Scientist: The target is a DinB-like domain-containing protein from Myroides, possibly just one domain of it. Its sequence is MSHLNYIKKAEGYKVEDALLNRIPVIVETLEEITKQNKWNFAYAEGKWTLKEVVQHLIDCERIFSYRALHIARQDTSILSGFDENIYVDNAKREDKGVSELVEEYVCLMKSIYFEFKGFTKDALALSNQVANYVVTVEEIGKIMYGHSLHHLDVIKERYLD

The starting design is a 63-residue minibinder: METLAQRLLKAFARLIAALRRDVAENFPDGAARAKARRRINRLERIHVEFVRKVQLEEEEDSD

Co-folded model of the target and the binder:
Amino acid sequence: MSHLNYIKKAEGYKVEDALLNRIPVIVETLEEITKQNKWNFAYAEGKWTLKEVVQHLIDCERIFSYRALHIARQDTSILSGFDENIYVDNAKREDKGVSELVEEYVCLMKSIYFEFKGFTKDALALSNQVANYVVTVEEIGKIMYGHSLHHLDVIKERYLD
Amino acid sequence: METLAQRLLKAFARLIAALRRDVAENFPDGAARAKARRRINRLERIHVEFVRKVQLEEEEDSD
Repeated sequence: MSHLNYIKKAEGYKVEDALLNRIPVIVETLEEITKQNKWNFAYAEGKWTLKEVVQHLIDCERIFSYRALHIARQDTSILSGFDENIYVDNAKREDKGVSELVEEYVCLMKSIYFEFKGFTKDALALSNQVANYVVTVEEIGKIMYGHSLHHLDVIKERYLD
Repeated sequence: METLAQRLLKAFARLIAALRRDVAENFPDGAARAKARRRINRLERIHVEFVRKVQLEEEEDSD
């Protein structure tokens, strides 16, 4: 299960420390994409460009942040899944520049760090069903860490020289 | 050993430099270039403030 693998990547961290420590790694990758002039590059037909990959990361961060908040606030309503391909396809119409995309992502990562830093121990321990699995608030933050690092590995392996 | 604040400061500075170079080389003169430069300048200021907060927390934890 990929969510369990993502949580495992953050083992040994307090969740807010994981969310803080990923920031320089992500920023270093954004710098490298820029240096190599690869923002509009896809490694094969039908694959996302790097702008689309980063937009996907941004969208996932928002959804995961909402799920964490929802559970932390003890809302018992059902949390549904989402279709990442539909999200990326519709985001293409927004025609964001690179500097705007980067600013948005960096601001979002800082906001999420503060979100998790602000949760009490009791809130972090709350759990509910998300899609097909049960997770705690804390585990959602660890999934965010693992998911973002997974995509950085894909970027380095398939897109960057 | 490099602290987290030192790593963040270096990473942000390098990203800012890369973005400035991209704008200088790949944007035509005019409103779009000016807007991109202003955004990068704002991003730089915000990053410095964030790094200082991280540094203060590291100093508190070491006491």

Where does it sit?

Colleague: Its two helices lie across a mostly helical site, spanning the target's Leu20 to Asn37 and Val98 to Lys117, where hydrophobic side chains mix with glutamates and lysines. All the structures and binding changes here come from computation rather than observation.

Scientist: Take each mutant against the working design, the best so far. What does N26Q in the binder's first helix do?

Colleague: It is predicted to be tolerated, with no gain, so Asn26 stays. Neither amide side chain keeps a steady hold on the target.

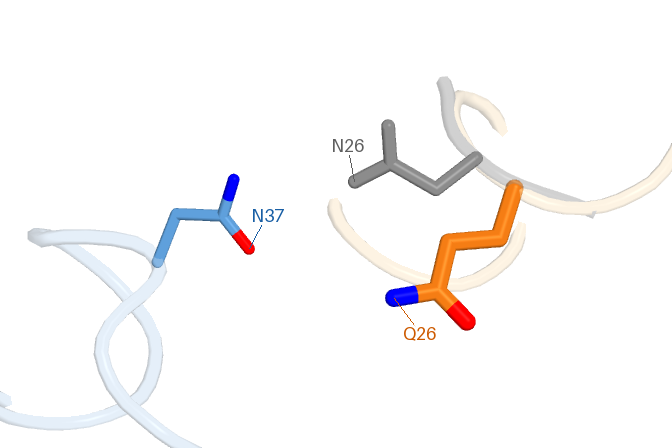
N26Q near the target's Asn37, with the old side chain gray, the new one orange and target residues blue. Throughout, dashed lines are the polar contacts of just the one model drawn; the text counts only contacts that most of the models share.

Scientist: And E57A, in the second helix?

Colleague: It scores level with the working design. Alanine gives up a hydrogen bond to the target's Tyr113 and a salt bridge to its Lys117, which suggests those links contribute little.

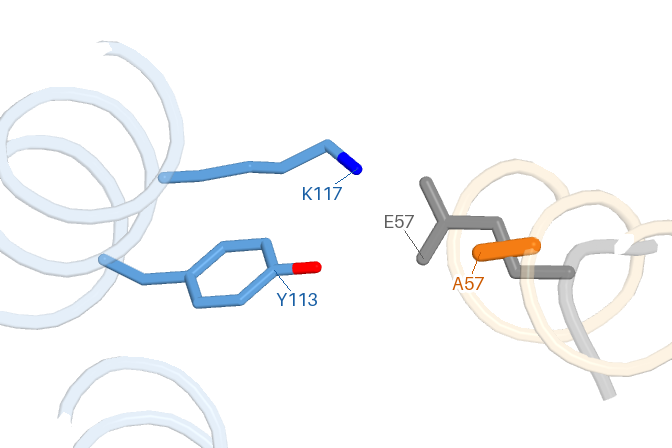
E57A beside the target's Tyr113 and Lys117.

Scientist: What about F50Q, on the same helix?

Colleague: That is predicted to weaken binding. The binder's Phe50 nestles among the target's Leu20, Ile23, Lys110, Tyr113 and Phe114. Polar glutamine holds none of them, and the binder's Ala11 and Phe12 lose contacts too. This largely oily patch seems to need a hydrophobic partner.

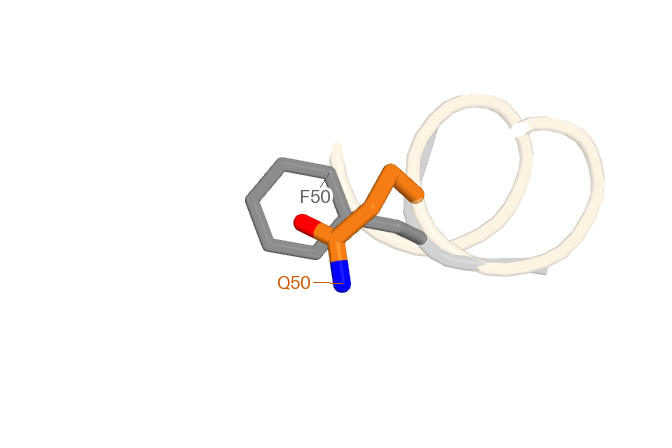
F50Q, with the old binder laid onto the new pose and no target residue near enough to draw.

Scientist: How does A11Y in the first helix fare?

Colleague: It scores far below the working design. The binder's Ala11 sits against the target's Pro24 and Val27, and with tyrosine the binder cannot be placed reliably. There is probably no room for a ring.

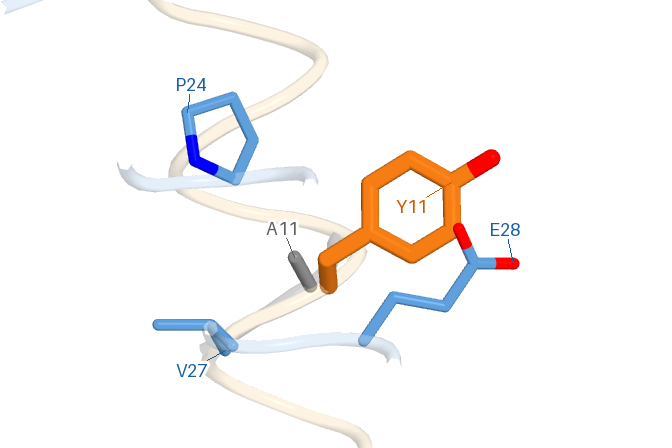
A11Y with the target's Pro24, Val27 and Glu28.

Scientist: What happens with R14E, a turn along?

Colleague: It is predicted to diminish binding. The binder's Arg14 forms a salt bridge with the target's Glu31, despite the like charge of the target's Lys35 nearby. Glutamate still touches Glu31, but sets negative against negative. Losing the bridge is a likely cost.

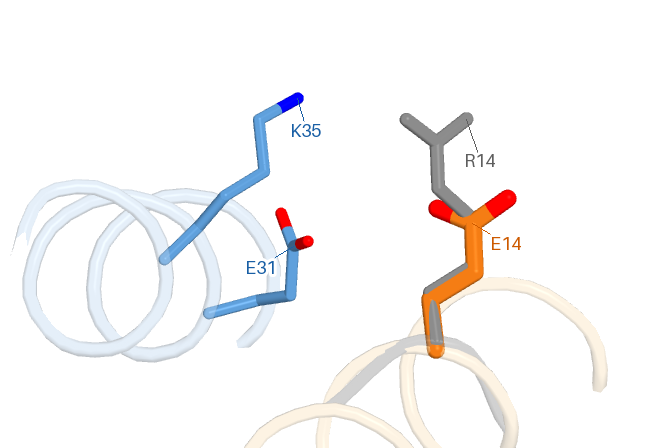
R14E beside the target's Glu31 and Lys35.

Scientist: And L19A, further down that helix?

Colleague: The swap is predicted to be damaging. The binder's Leu19 only grazes the target's Thr34, Val98 and Val102, yet with alanine those touches go, and the binder's Phe12, Leu15 and Ala18 each lose a contact. Leucine may help seat the helix.

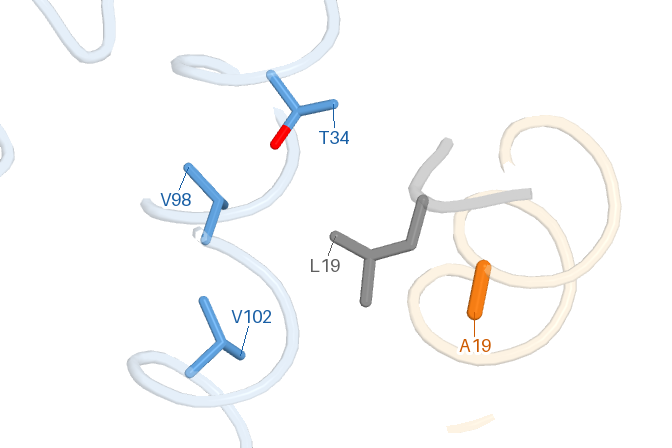
L19A with the target's Thr34, Val98 and Val102.

Scientist: What does R39F do in the second helix?

Colleague: It is predicted to weaken binding severely. The binder's Arg39 lies along the target's Ser99, Glu100 and Glu103, pairing its charge with the last. Phenylalanine leaves the binding mode uncertain, perhaps because a rigid, bulky ring fits this polar surface poorly.

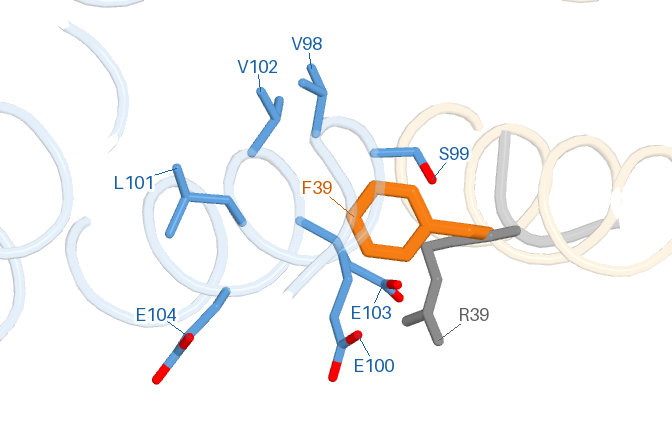
R39F laid onto the earlier pose, with the target's Val98 through Glu104.

Scientist: How about L15V in the first helix?

Colleague: This mutant scores far below the working design. The binder's Leu15 rests against the target's Val27, Leu30 and Glu31, while valine yields no dependable arrangement. It is shorter and less comfortable in a helix, and either could matter.

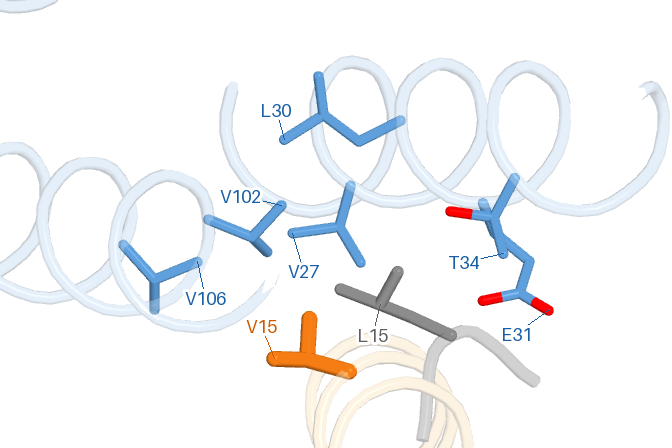
L15V among the target's Val27, Leu30, Glu31, Thr34, Val102 and Val106.

Scientist: And K53Y, in the second helix?

Colleague: It is predicted to strengthen binding, and becomes the working design. The binder's Lys53 touches the target's Phe114 but puts a positive charge near the target's Lys117. Tyrosine keeps the Phe114 contact, plausibly gaining from an aromatic pairing and relief of that repulsion.

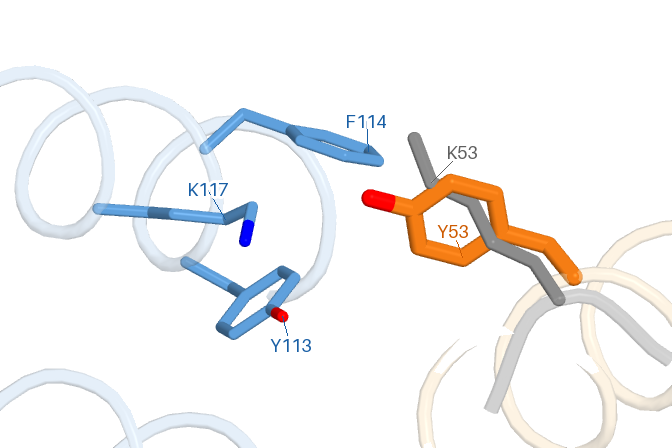
K53Y with the target's Tyr113, Phe114 and Lys117.

Scientist: With Tyr53 in place, what does R39K do?

Colleague: It is predicted to leave binding about the same, so it is not kept. The binder's Arg39 now forms its salt bridge with the target's Glu100, and lysine, also positive and flexible, preserves it.

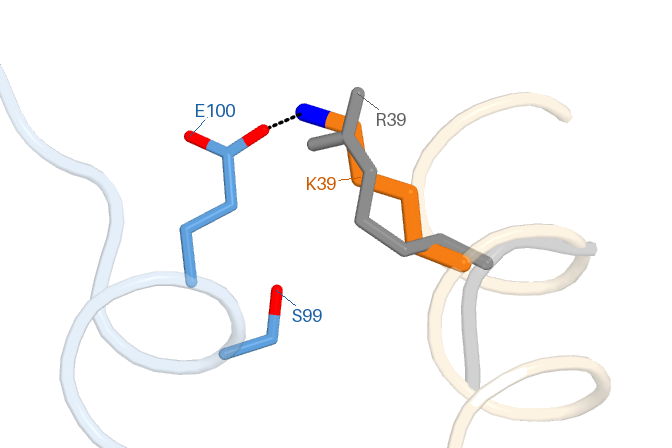
R39K beside the target's Ser99 and Glu100.

Scientist: What about A18N/I46W, one swap in each helix?

Colleague: Together they are predicted to diminish binding sharply. Asn18 trades alanine's contact with the target's Thr34 for a hydrogen bond to its Glu31. Ile46 skims the target's Glu103 and Lys110, and Trp46 only Lys110. The binder's Leu15 also slips off the target's Leu30 and Glu31. That disturbance may explain the drop, but neither swap can be blamed alone.

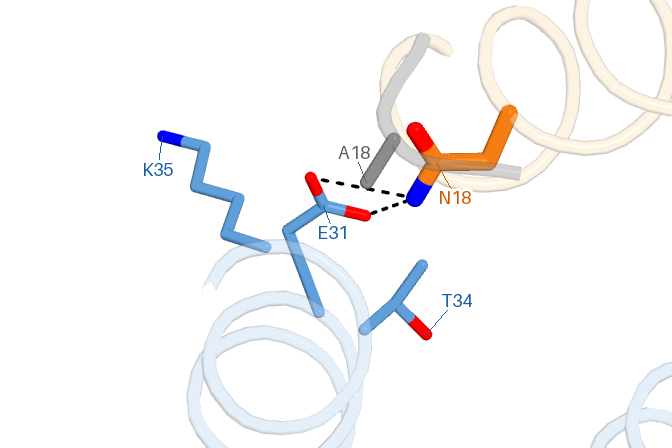
A18N with the target's Glu31, Thr34 and Lys35.

Scientist: How does H47N in the second helix compare?

Colleague: It scores above the working design and is carried forward. The binder's His47 hydrogen-bonds to the target's Glu103 at this stage, whereas Asn47 bonds to its Lys110. The binder's Phe12 also regains contact with the target's Ile23, so the smaller polar residue may let the helices settle better.

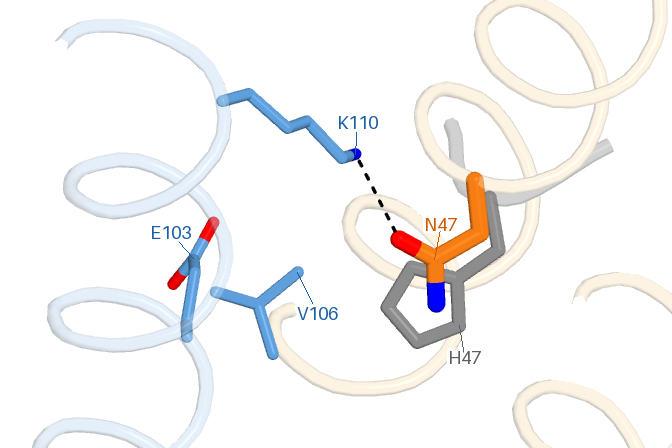
H47N with the target's Glu103, Val106 and Lys110.

Scientist: And R39V/N41D, both in that helix?

Colleague: The pair is predicted to boost binding, and both join the working design. Val39 lies against the target's Ser99, Glu100 and Glu103, as arginine does, but without the salt bridge to Glu103. Position 41 has no lasting target contact either way. The binder's Lys35 gains a salt bridge to Glu100, which may compensate. The two swaps' contributions cannot be separated.

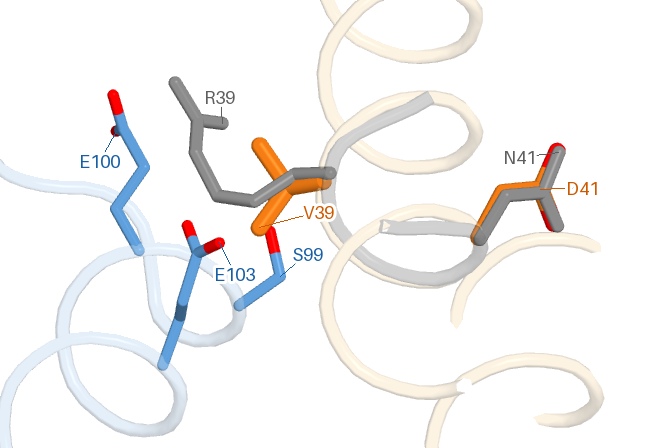
R39V/N41D with the target's Ser99, Glu100 and Glu103.

Scientist: What does L4M/R37F do, with a swap in each helix?

Colleague: It scores about even, and is left out. Met4 covers the target's Leu20, Asn21 and Pro24 just as leucine does, fitting their similar hydrophobic character. Neither arginine nor phenylalanine at binder position 37 steadily engages the target.

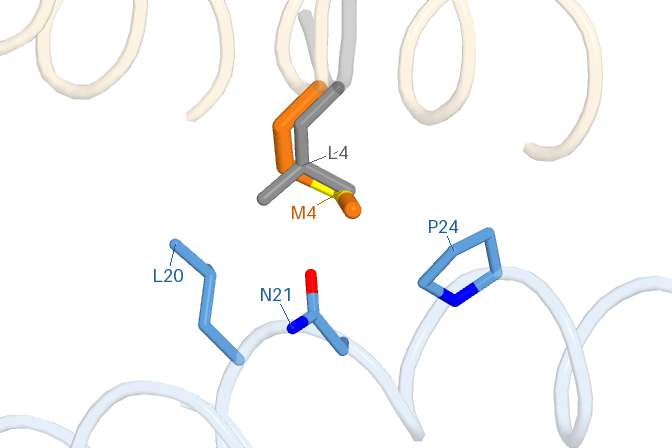
L4M beside the target's Leu20, Asn21 and Pro24.

Scientist: What about R14L, back in the first helix?

Colleague: It is predicted to be very damaging. Leucine cannot reproduce the salt bridge to the target's Glu31, and the binder's placement becomes unreliable. Since both neutral and negative replacements lose ground, arginine's attraction to Glu31 appears to matter.

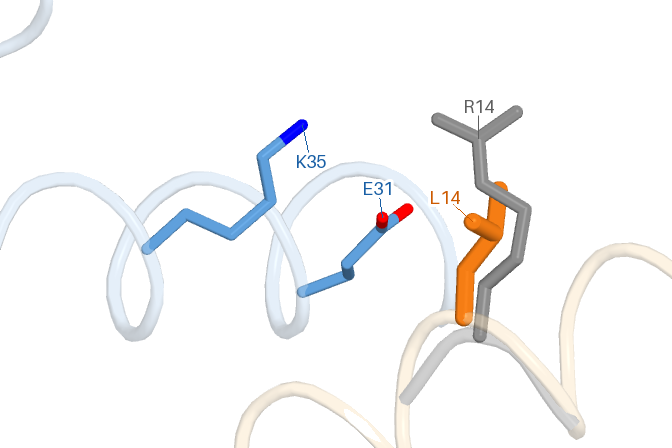
R14L laid onto the earlier pose, with the target's Glu31 and Lys35.

Scientist: And A24K, in the same helix?

Colleague: The swap is predicted to be neutral and is not adopted. Neither alanine nor lysine makes steady contact with the target, so the added charge has no evident partner there.

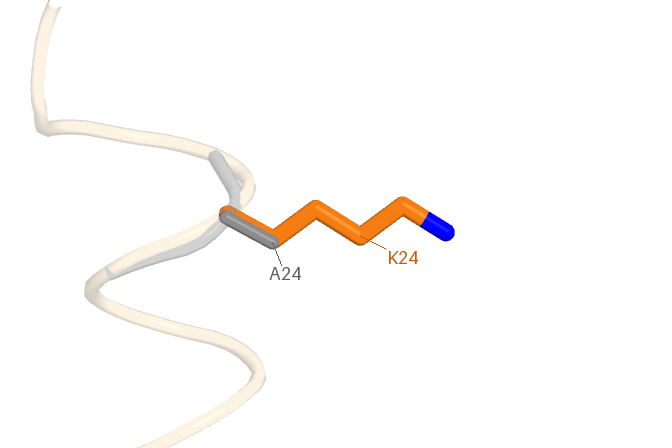
A24K, with no target residue near enough to draw.

Scientist: How does L19Y fare?

Colleague: It scores far below the working design. In place of leucine's light touches, Tyr19 reaches the target's Ser99 and Glu103, hydrogen-bonding to the latter. But the binder's Phe12 loses the target's Ile23, and its Leu15 loses the target's Leu30 and Glu31. As with alanine, a change of size here seems to unseat the helix.

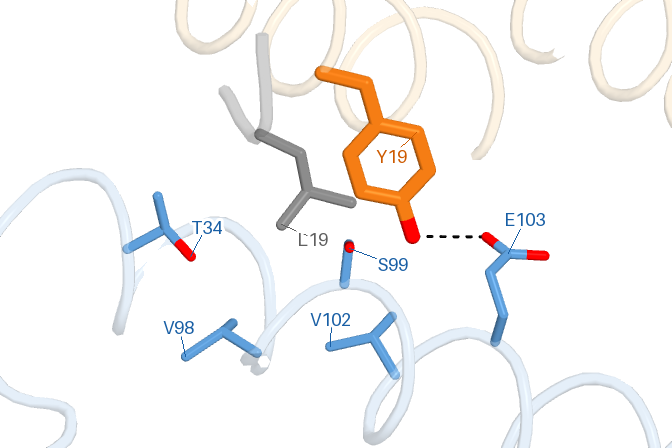
L19Y with the target's Thr34, Val98, Ser99, Val102 and Glu103.

Scientist: And L15G?

Colleague: It is predicted to weaken binding greatly. The binder's Leu15 now meets the target's Val102 as well as Val27, Leu30 and Glu31. Glycine has no side chain to fill that space, and no trustworthy complex emerges. Like valine, it probably sacrifices both reach and helix stability.

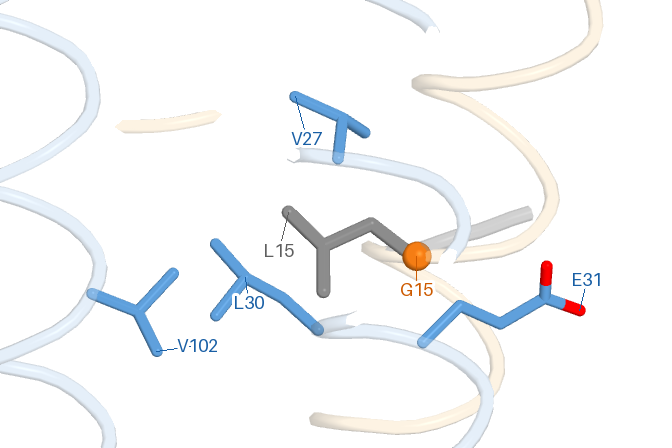
L15G laid onto the earlier pose, with the target's Val27, Leu30, Glu31 and Val102.

Scientist: Which design comes out best overall?

Colleague: The one carrying R39V/N41D/H47N/K53Y. It scores far above the start, with a confidently predicted interface. Its sequence is METLAQRLLKAFARLIAALRRDVAENFPDGAARAKARRVIDRLERINVEFVRYVQLEEEEDSD

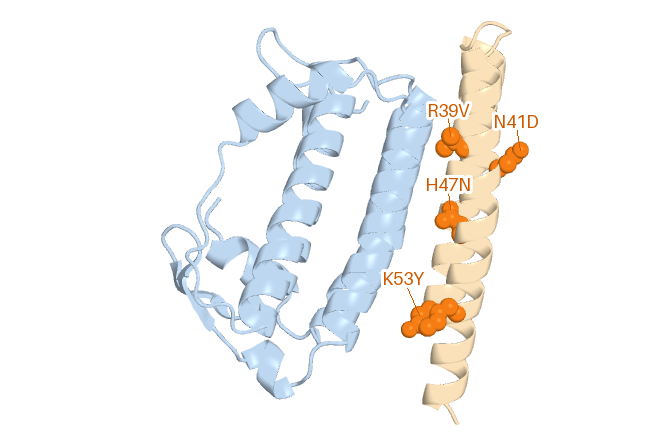
The final complex, with the target pale blue, the binder pale orange and the changed side chains as orange spheres.

Scientist: So what does this target want from a binder?

Colleague: The predictions favor a close hydrophobic fit. On the binder's first helix, that means small Ala11 against the target's Pro24 and Val27, Leu15 reaching its Leu30 and Val102, and leucine at 19. The binder's Leu4, Leu8 and Phe12 extend that surface, while Arg14 supplies a positive partner for the target's Glu31.

On the second helix, they favor Phe50 in the patch around the target's Ile23 and Phe114, Tyr53 against its Tyr113 and Phe114, and small, polar Asn47 facing its Lys110. Valine suits binder position 39, at least alongside Asp41, and the binder's Glu57 appears dispensable.

They argue against rings at binder positions 11, 19 and 39, shortening Leu15 or Leu19, removing Arg14's charge, or making position 50 polar. A new hydrogen bond is unlikely to pay if the surrounding hydrophobic contacts come apart.